The target is a DUF4287 domain-containing protein from Bacteroidota.

Target sequence: MSFQAYLDNIEKNTGKSPADFVKLAEEKGFAEKGKIKPTVKATEITNWLKETFALGHGHAMAMYAYIKGKRE

Starting nanobody, numbered sequentially: QVQLVESGGGLVQAGGSLRLSCAASGRTSSIISVGWFRQAPGKERDIVAAILWNNGNTYYADSVKGRFTISRDNAKNTVYLQMNSLKPEDTAVYYCNAKYYSSSRGRLLESWGQGTQVTVSS

Every structure and binding outcome here is a prediction from a modeled interface, not a measurement.

## Step 1: L52→I + N54→A + N55→G

The predicted binding call for L52→I + N54→A + N55→G is a large loss. In the starting nanobody's CDR2, L52 rests against target T14 and F53, N55 hydrogen-bonds to the backbone of target N13, and N54 only grazes that area. The variant has no reliable placement on the target. Reshaping the leucine and removing the hydrogen-bonding side chain could both contribute.

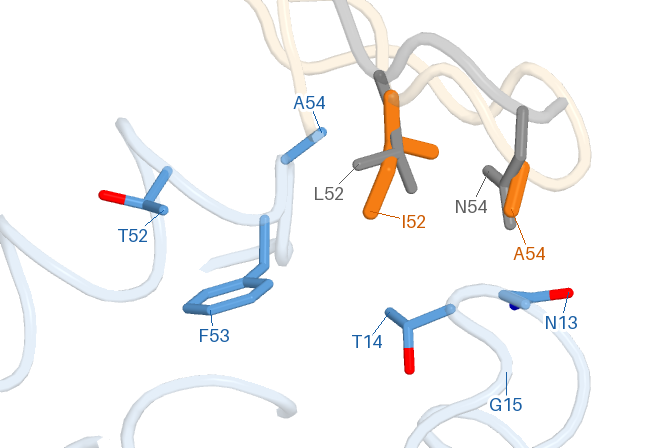
L52→I + N54→A near target N13, T14 and F53, with old side chains gray, new ones orange and target residues blue. These views use one predicted model apiece and draw its polar contacts as dashes; only those that persist from model to model count as bonds in the text.

## Step 2: L52→N + Y59→F + R107→L

For L52→N + Y59→F + R107→L, the computed result is a loss relative to the parent sequence, still the starting design. Binder Y59 lies against target K50 and A54, and R107 in CDR3 against target E27. The variant's pose is uncertain. A polar asparagine may suit target F53 poorly, and leucine gives up a positive charge beside an acidic residue.

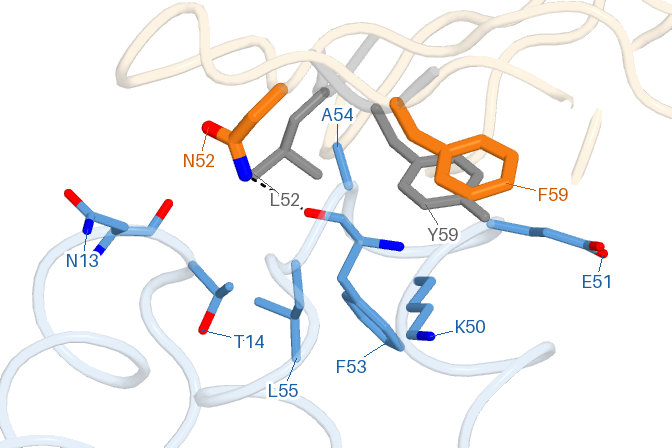
L52→N + Y59→F near target T14, K50, F53 and A54.

## Step 3: N54→L + Y59→R + L108→I

According to the prediction, N54→L + Y59→R + L108→I binds far worse than the parent sequence. No dependable pose emerges. Arginine replaces the binder's ring with a positive charge near target K50, which may repel it. Binder L108 hydrogen-bonds to target E27 through its backbone, which isoleucine retains, so that contact alone explains little.

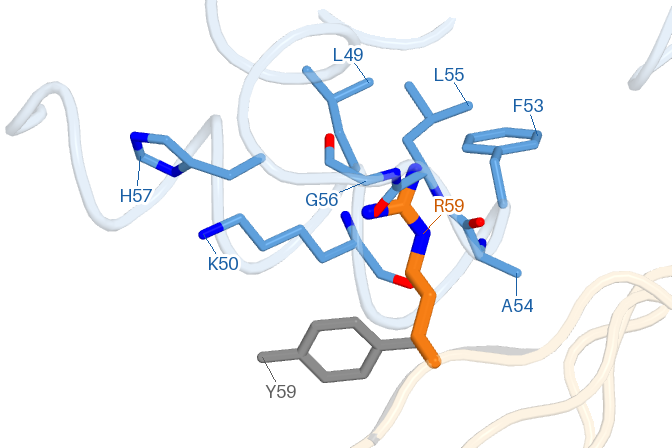
Y59→R near target K50 and A54, with the variant laid onto the parent's pose.

## Step 4: N54→G + N57→S + L108→M

Modeled binding deteriorates after N54→G + N57→S + L108→M, and the binder's placement becomes unclear. Both CDR2 asparagines only brush the target, and methionine keeps the backbone group that L108 offers target E27. The contacts do not explain this loss. The starting design remains the parent sequence.

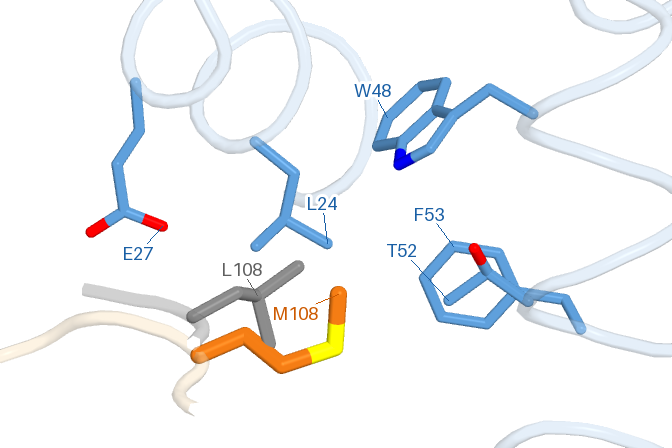
L108→M near target L24, E27 and F53.

## Step 5: N55→T + Y59→F + Y101→D

After N55→T + Y59→F + Y101→D, the predicted affinity is much higher, and this variant becomes the parent sequence. In CDR3, Y101 has no stable partner, whereas D101 forms a salt bridge with K16 in a target loop. Binder T55 packs against target N13 in place of the old hydrogen bond, and F59 keeps the contacts with target K50 and A54 without a hydroxyl.

Nearby, binder L52 trades target T14 for N13, and L108 gains target F53. The new charge pair is an appealing explanation, but the three swaps share the credit. Y59→F also appears in the loss at step 2, a reminder that a combination's result is no verdict on each member.

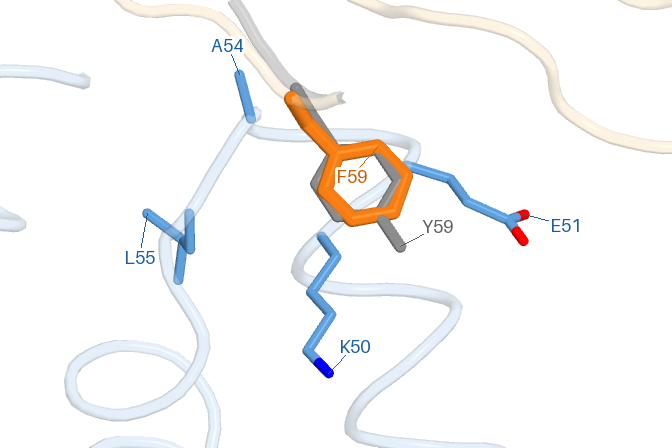
Y59→F near target K50 and A54.

## Step 6: I32→T + T55→N

The computed call for I32→T + T55→N is a large loss, with no trustworthy pose. In CDR1, I32 sits against target K16 and F53, and the smaller, more polar threonine probably covers them less well. Binder position 55 also gives up the threonine that packs on target N13 and returns to its original asparagine, so either swap could matter.

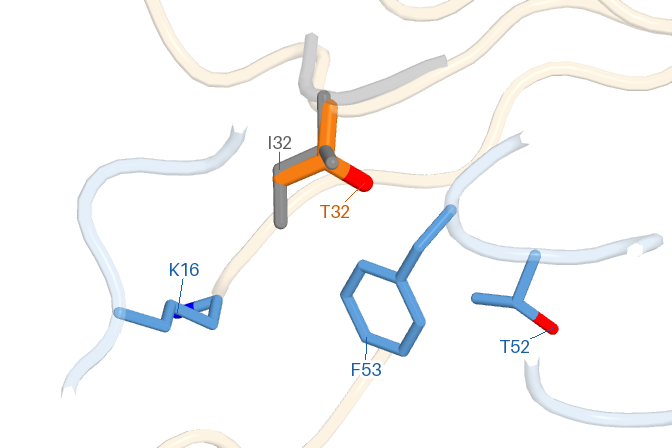
I32→T near target K16 and F53, overlaid on the parent's pose.

## Step 7: L52→Y + F59→I

For L52→Y + F59→I, predicted binding falls far below that of the parent sequence. Binder L52 fits against target N13 and F53, where tyrosine may be too bulky. Isoleucine keeps binder position 59 hydrophobic but loses the flat face presented to target K50 and A54. The variant finds no convincing position.

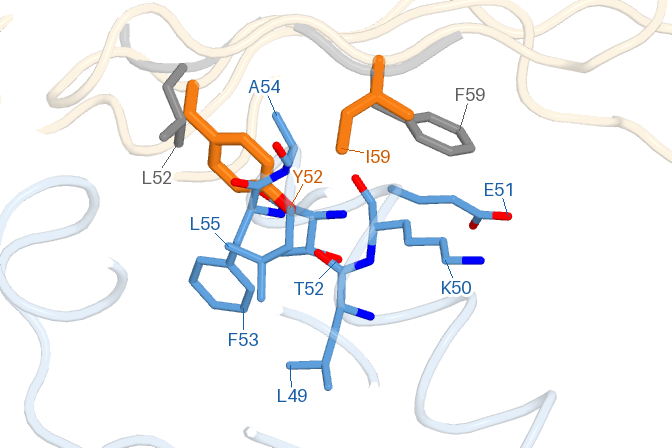
L52→Y + F59→I near target K50, F53 and A54, superimposed on the parent's pose.

## Step 8: S33→F + I51→V + L108→I

The model has S33→F + I51→V + L108→I binding much worse than the parent sequence, in an uncertain orientation. Binder S33 hydrogen-bonds to the backbone of target T52, and phenylalanine removes the hydroxyl while adding bulk. Binder L108 now packs on target L24 and F53, where isoleucine's earlier branching may fit poorly. Binder I51 has no lasting target contact to lose.

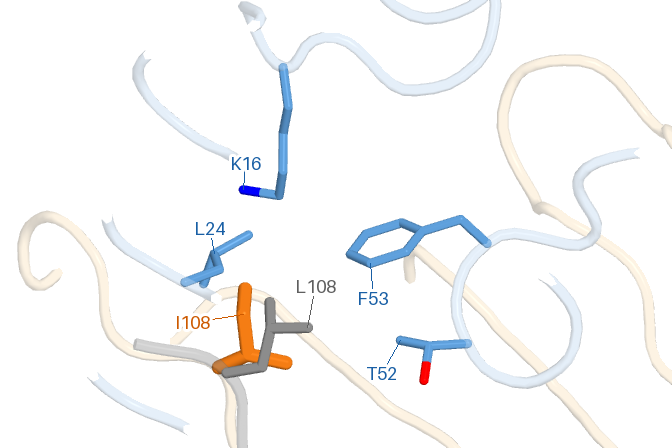
L108→I near target L24 and F53, laid onto the parent's pose.

## Step 9: L52→I + F59→R

Predicted binding deteriorates sharply after L52→I + F59→R, and no clear binding mode remains. Each new residue appears in an earlier loss, though neither is tested alone. Isoleucine changes the shape meeting target N13 and F53, and arginine again brings a like charge toward target K50.

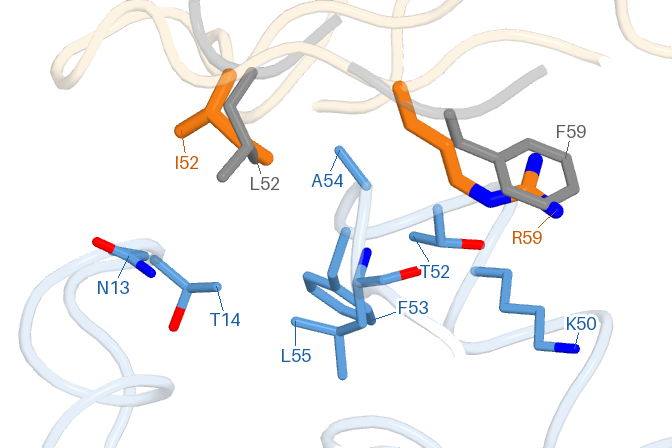
L52→I + F59→R near target N13, K50, F53 and A54.

## Step 10: L52→W + L108→S

After L52→W + L108→S, the expected affinity is much lower. Both binder leucines touch target F53 in the parent sequence. Tryptophan may crowd that ring, while the small, polar serine may leave it and target L24 uncovered. The model cannot place the variant with confidence.

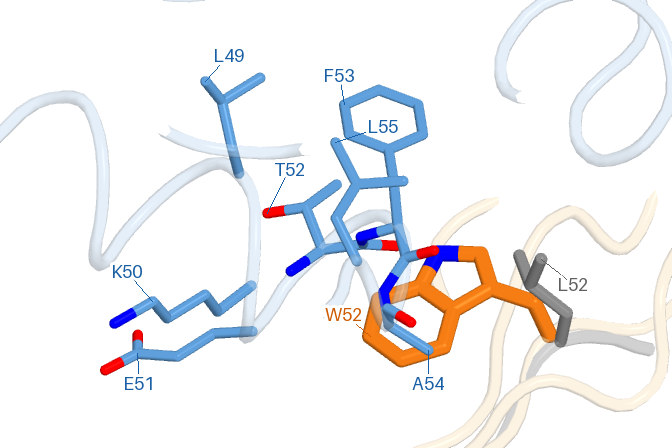
L52→W near target T52, F53 and A54, overlaid on the parent's pose.

## Step 11: A50→L + T58→H + D101→T

The predicted call for A50→L + T58→H + D101→T is a large loss, without a settled pose. Neutral threonine cannot replace the salt bridge from binder D101 to target K16. The CDR2 residues A50 and T58 only skim target A54, with A50 also near target E51, but enlarging them could add crowding.

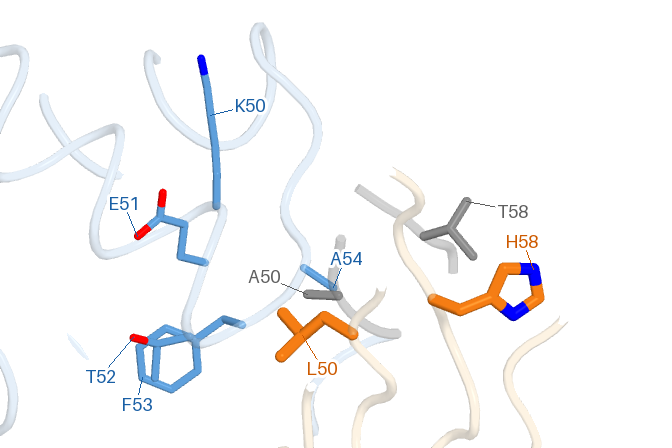
A50→L + T58→H near target E51 and A54.

## Step 12: S33→D + F59→V + D101→I

For S33→D + F59→V + D101→I, the modeled result is a heavy loss relative to the parent sequence, and the pose is again unreliable. Aspartate is normally charged and cannot donate a hydrogen bond to the backbone of target T52 as serine can. Valine offers less surface to target K50 and A54, and isoleucine has no charge for target K16. Any of these could be responsible.

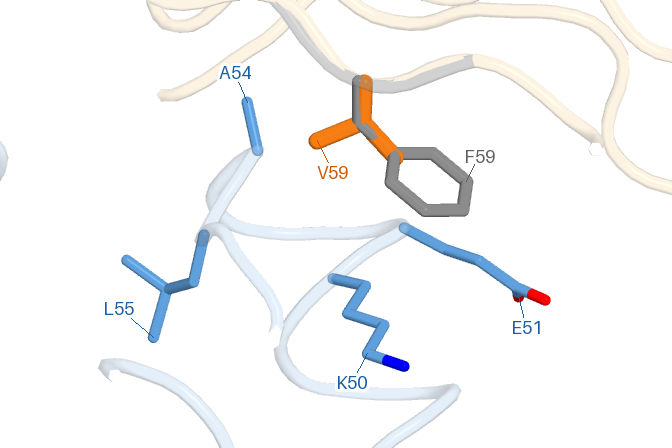
F59→V near target K50 and A54, superimposed on the parent's pose.

## Step 13: I32→Y + T55→Y

According to the prediction, I32→Y + T55→Y binds better than the parent sequence and takes its place. Binder Y32 keeps isoleucine's contacts with target K16 and F53 and adds a hydrogen bond to the backbone of target T14. Where T55 packs on target N13, Y55 extends across N13, T14 and G15, the end of a helix and the start of a loop.

Binder L52 shifts from target N13 to T14 and A54 while staying on F53, and framework F37 now meets target E51. Tyrosine's broad ring and polar tip plausibly suit this mix of side chains and accessible backbone, although the two swaps cannot be separated.

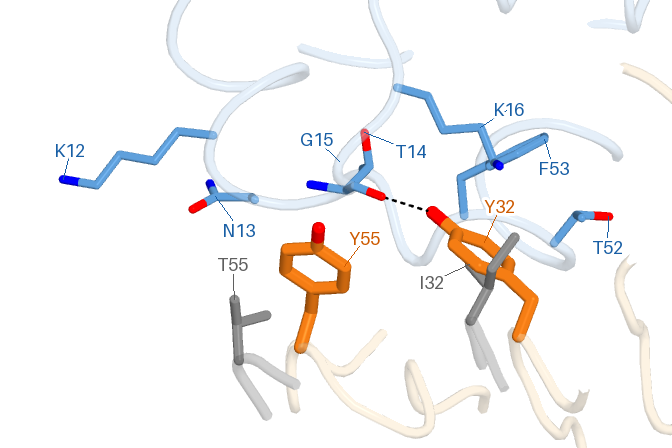
I32→Y + T55→Y near target N13, T14, G15, K16 and F53.

## Step 14: Y32→R + L52→F

Computed binding deteriorates greatly after Y32→R + L52→F, leaving the pose in doubt. Arginine removes the ring and hydroxyl that serve target F53 and T14, and brings positive charge near target K16. Phenylalanine may overfill the space binder L52 occupies by target T14, F53 and A54, as suspected for the other rings tried there.

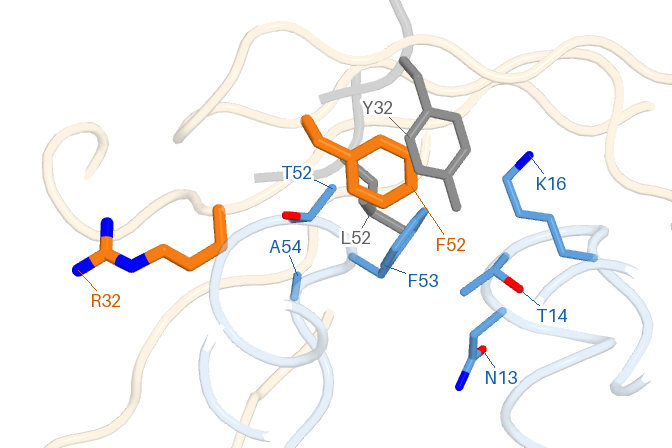
Y32→R + L52→F near target T14, K16, F53 and A54.

## Step 15: Y32→L + G106→D

After Y32→L + G106→D, the predicted affinity is far lower, with no secure placement. Leucine cannot make tyrosine's hydrogen bond to target T14. However, the similar isoleucine serves at this position in earlier parents, so the other swap deserves suspicion too. G106 in CDR3 passes lightly by target K23, L24 and E27, where aspartate could be cramped or repelled by E27.

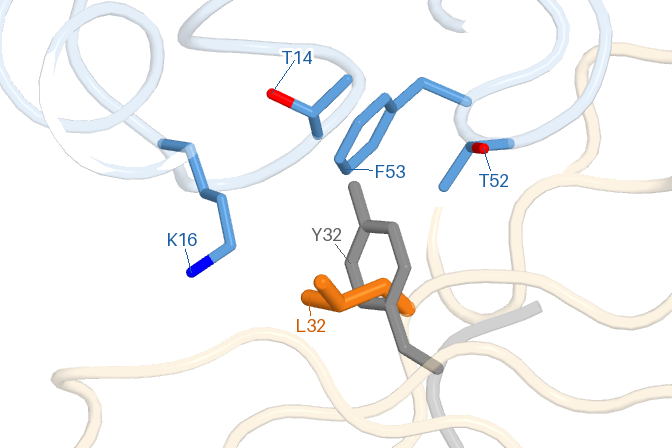
Y32→L near target T14, K16 and F53.

## Step 16: G106→D + L108→A

The modeled call for G106→D + L108→A is a large loss, and the pose is unresolved. Alanine is probably too short to reach target F53 as binder L108 does. Aspartate again replaces a flexible glycine near target E27, so the loss cannot be assigned to the truncation alone.

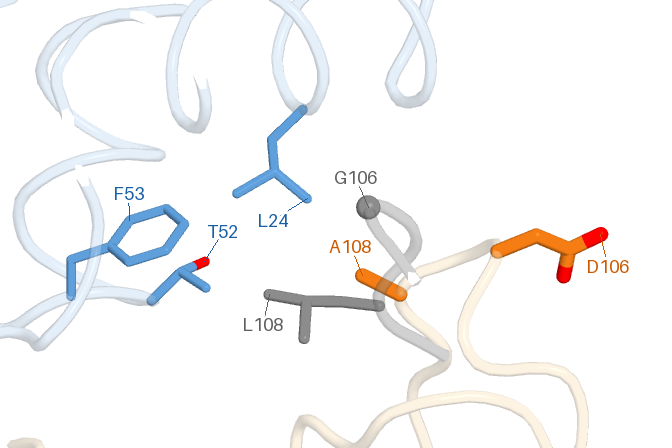
G106→D + L108→A near target L24 and F53, laid onto the parent's pose.

## What this target wants

The best design comes from step 13 and carries I32→Y + N55→Y + Y59→F + Y101→D relative to the start. It is predicted to bind far better than the starting nanobody, with a confidently modeled interface.

Final sequence: QVQLVESGGGLVQAGGSLRLSCAASGRTSSIYSVGWFRQAPGKERDIVAAILWNYGNTFYADSVKGRFTISRDNAKNTVYLQMNSLKPEDTAVYYCNAKYDSSSRGRLLESWGQGTQVTVSS

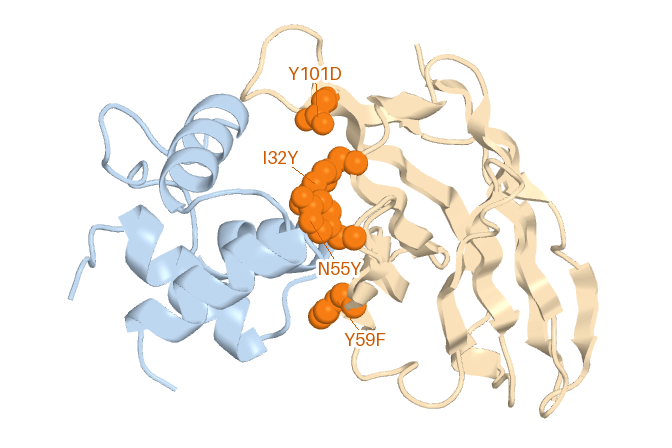
The final complex, with the target pale blue, the binder pale orange and side chains that differ from the start as orange spheres.

The predictions favor hydrophobic cover for target F53, supplied by binder Y32, L52 and L108. Both leucines look worth keeping, since every variant replacing either one fares worse, though always alongside other swaps. Along target N13 to K16, the predictions favor tyrosines at binder 32 and 55 for packing and a backbone hydrogen bond, plus an acidic side chain at binder 101 to pair with target K16.

They also favor an aromatic ring at binder 59 against target K50 and A54, and a small hydrogen-bond donor at binder 33 for the backbone of target T52. Binder N57 on target N13, K99 on target T52, and framework F37 and I47 on target E51 complete the interface.

With the caution that no swap is tested alone, the predictions argue against arginine at binder 32 or 59 near the target's lysines, aspartate at 33 or 106, rings at 33 or 52, small side chains at 108, and loss of the charge at 101.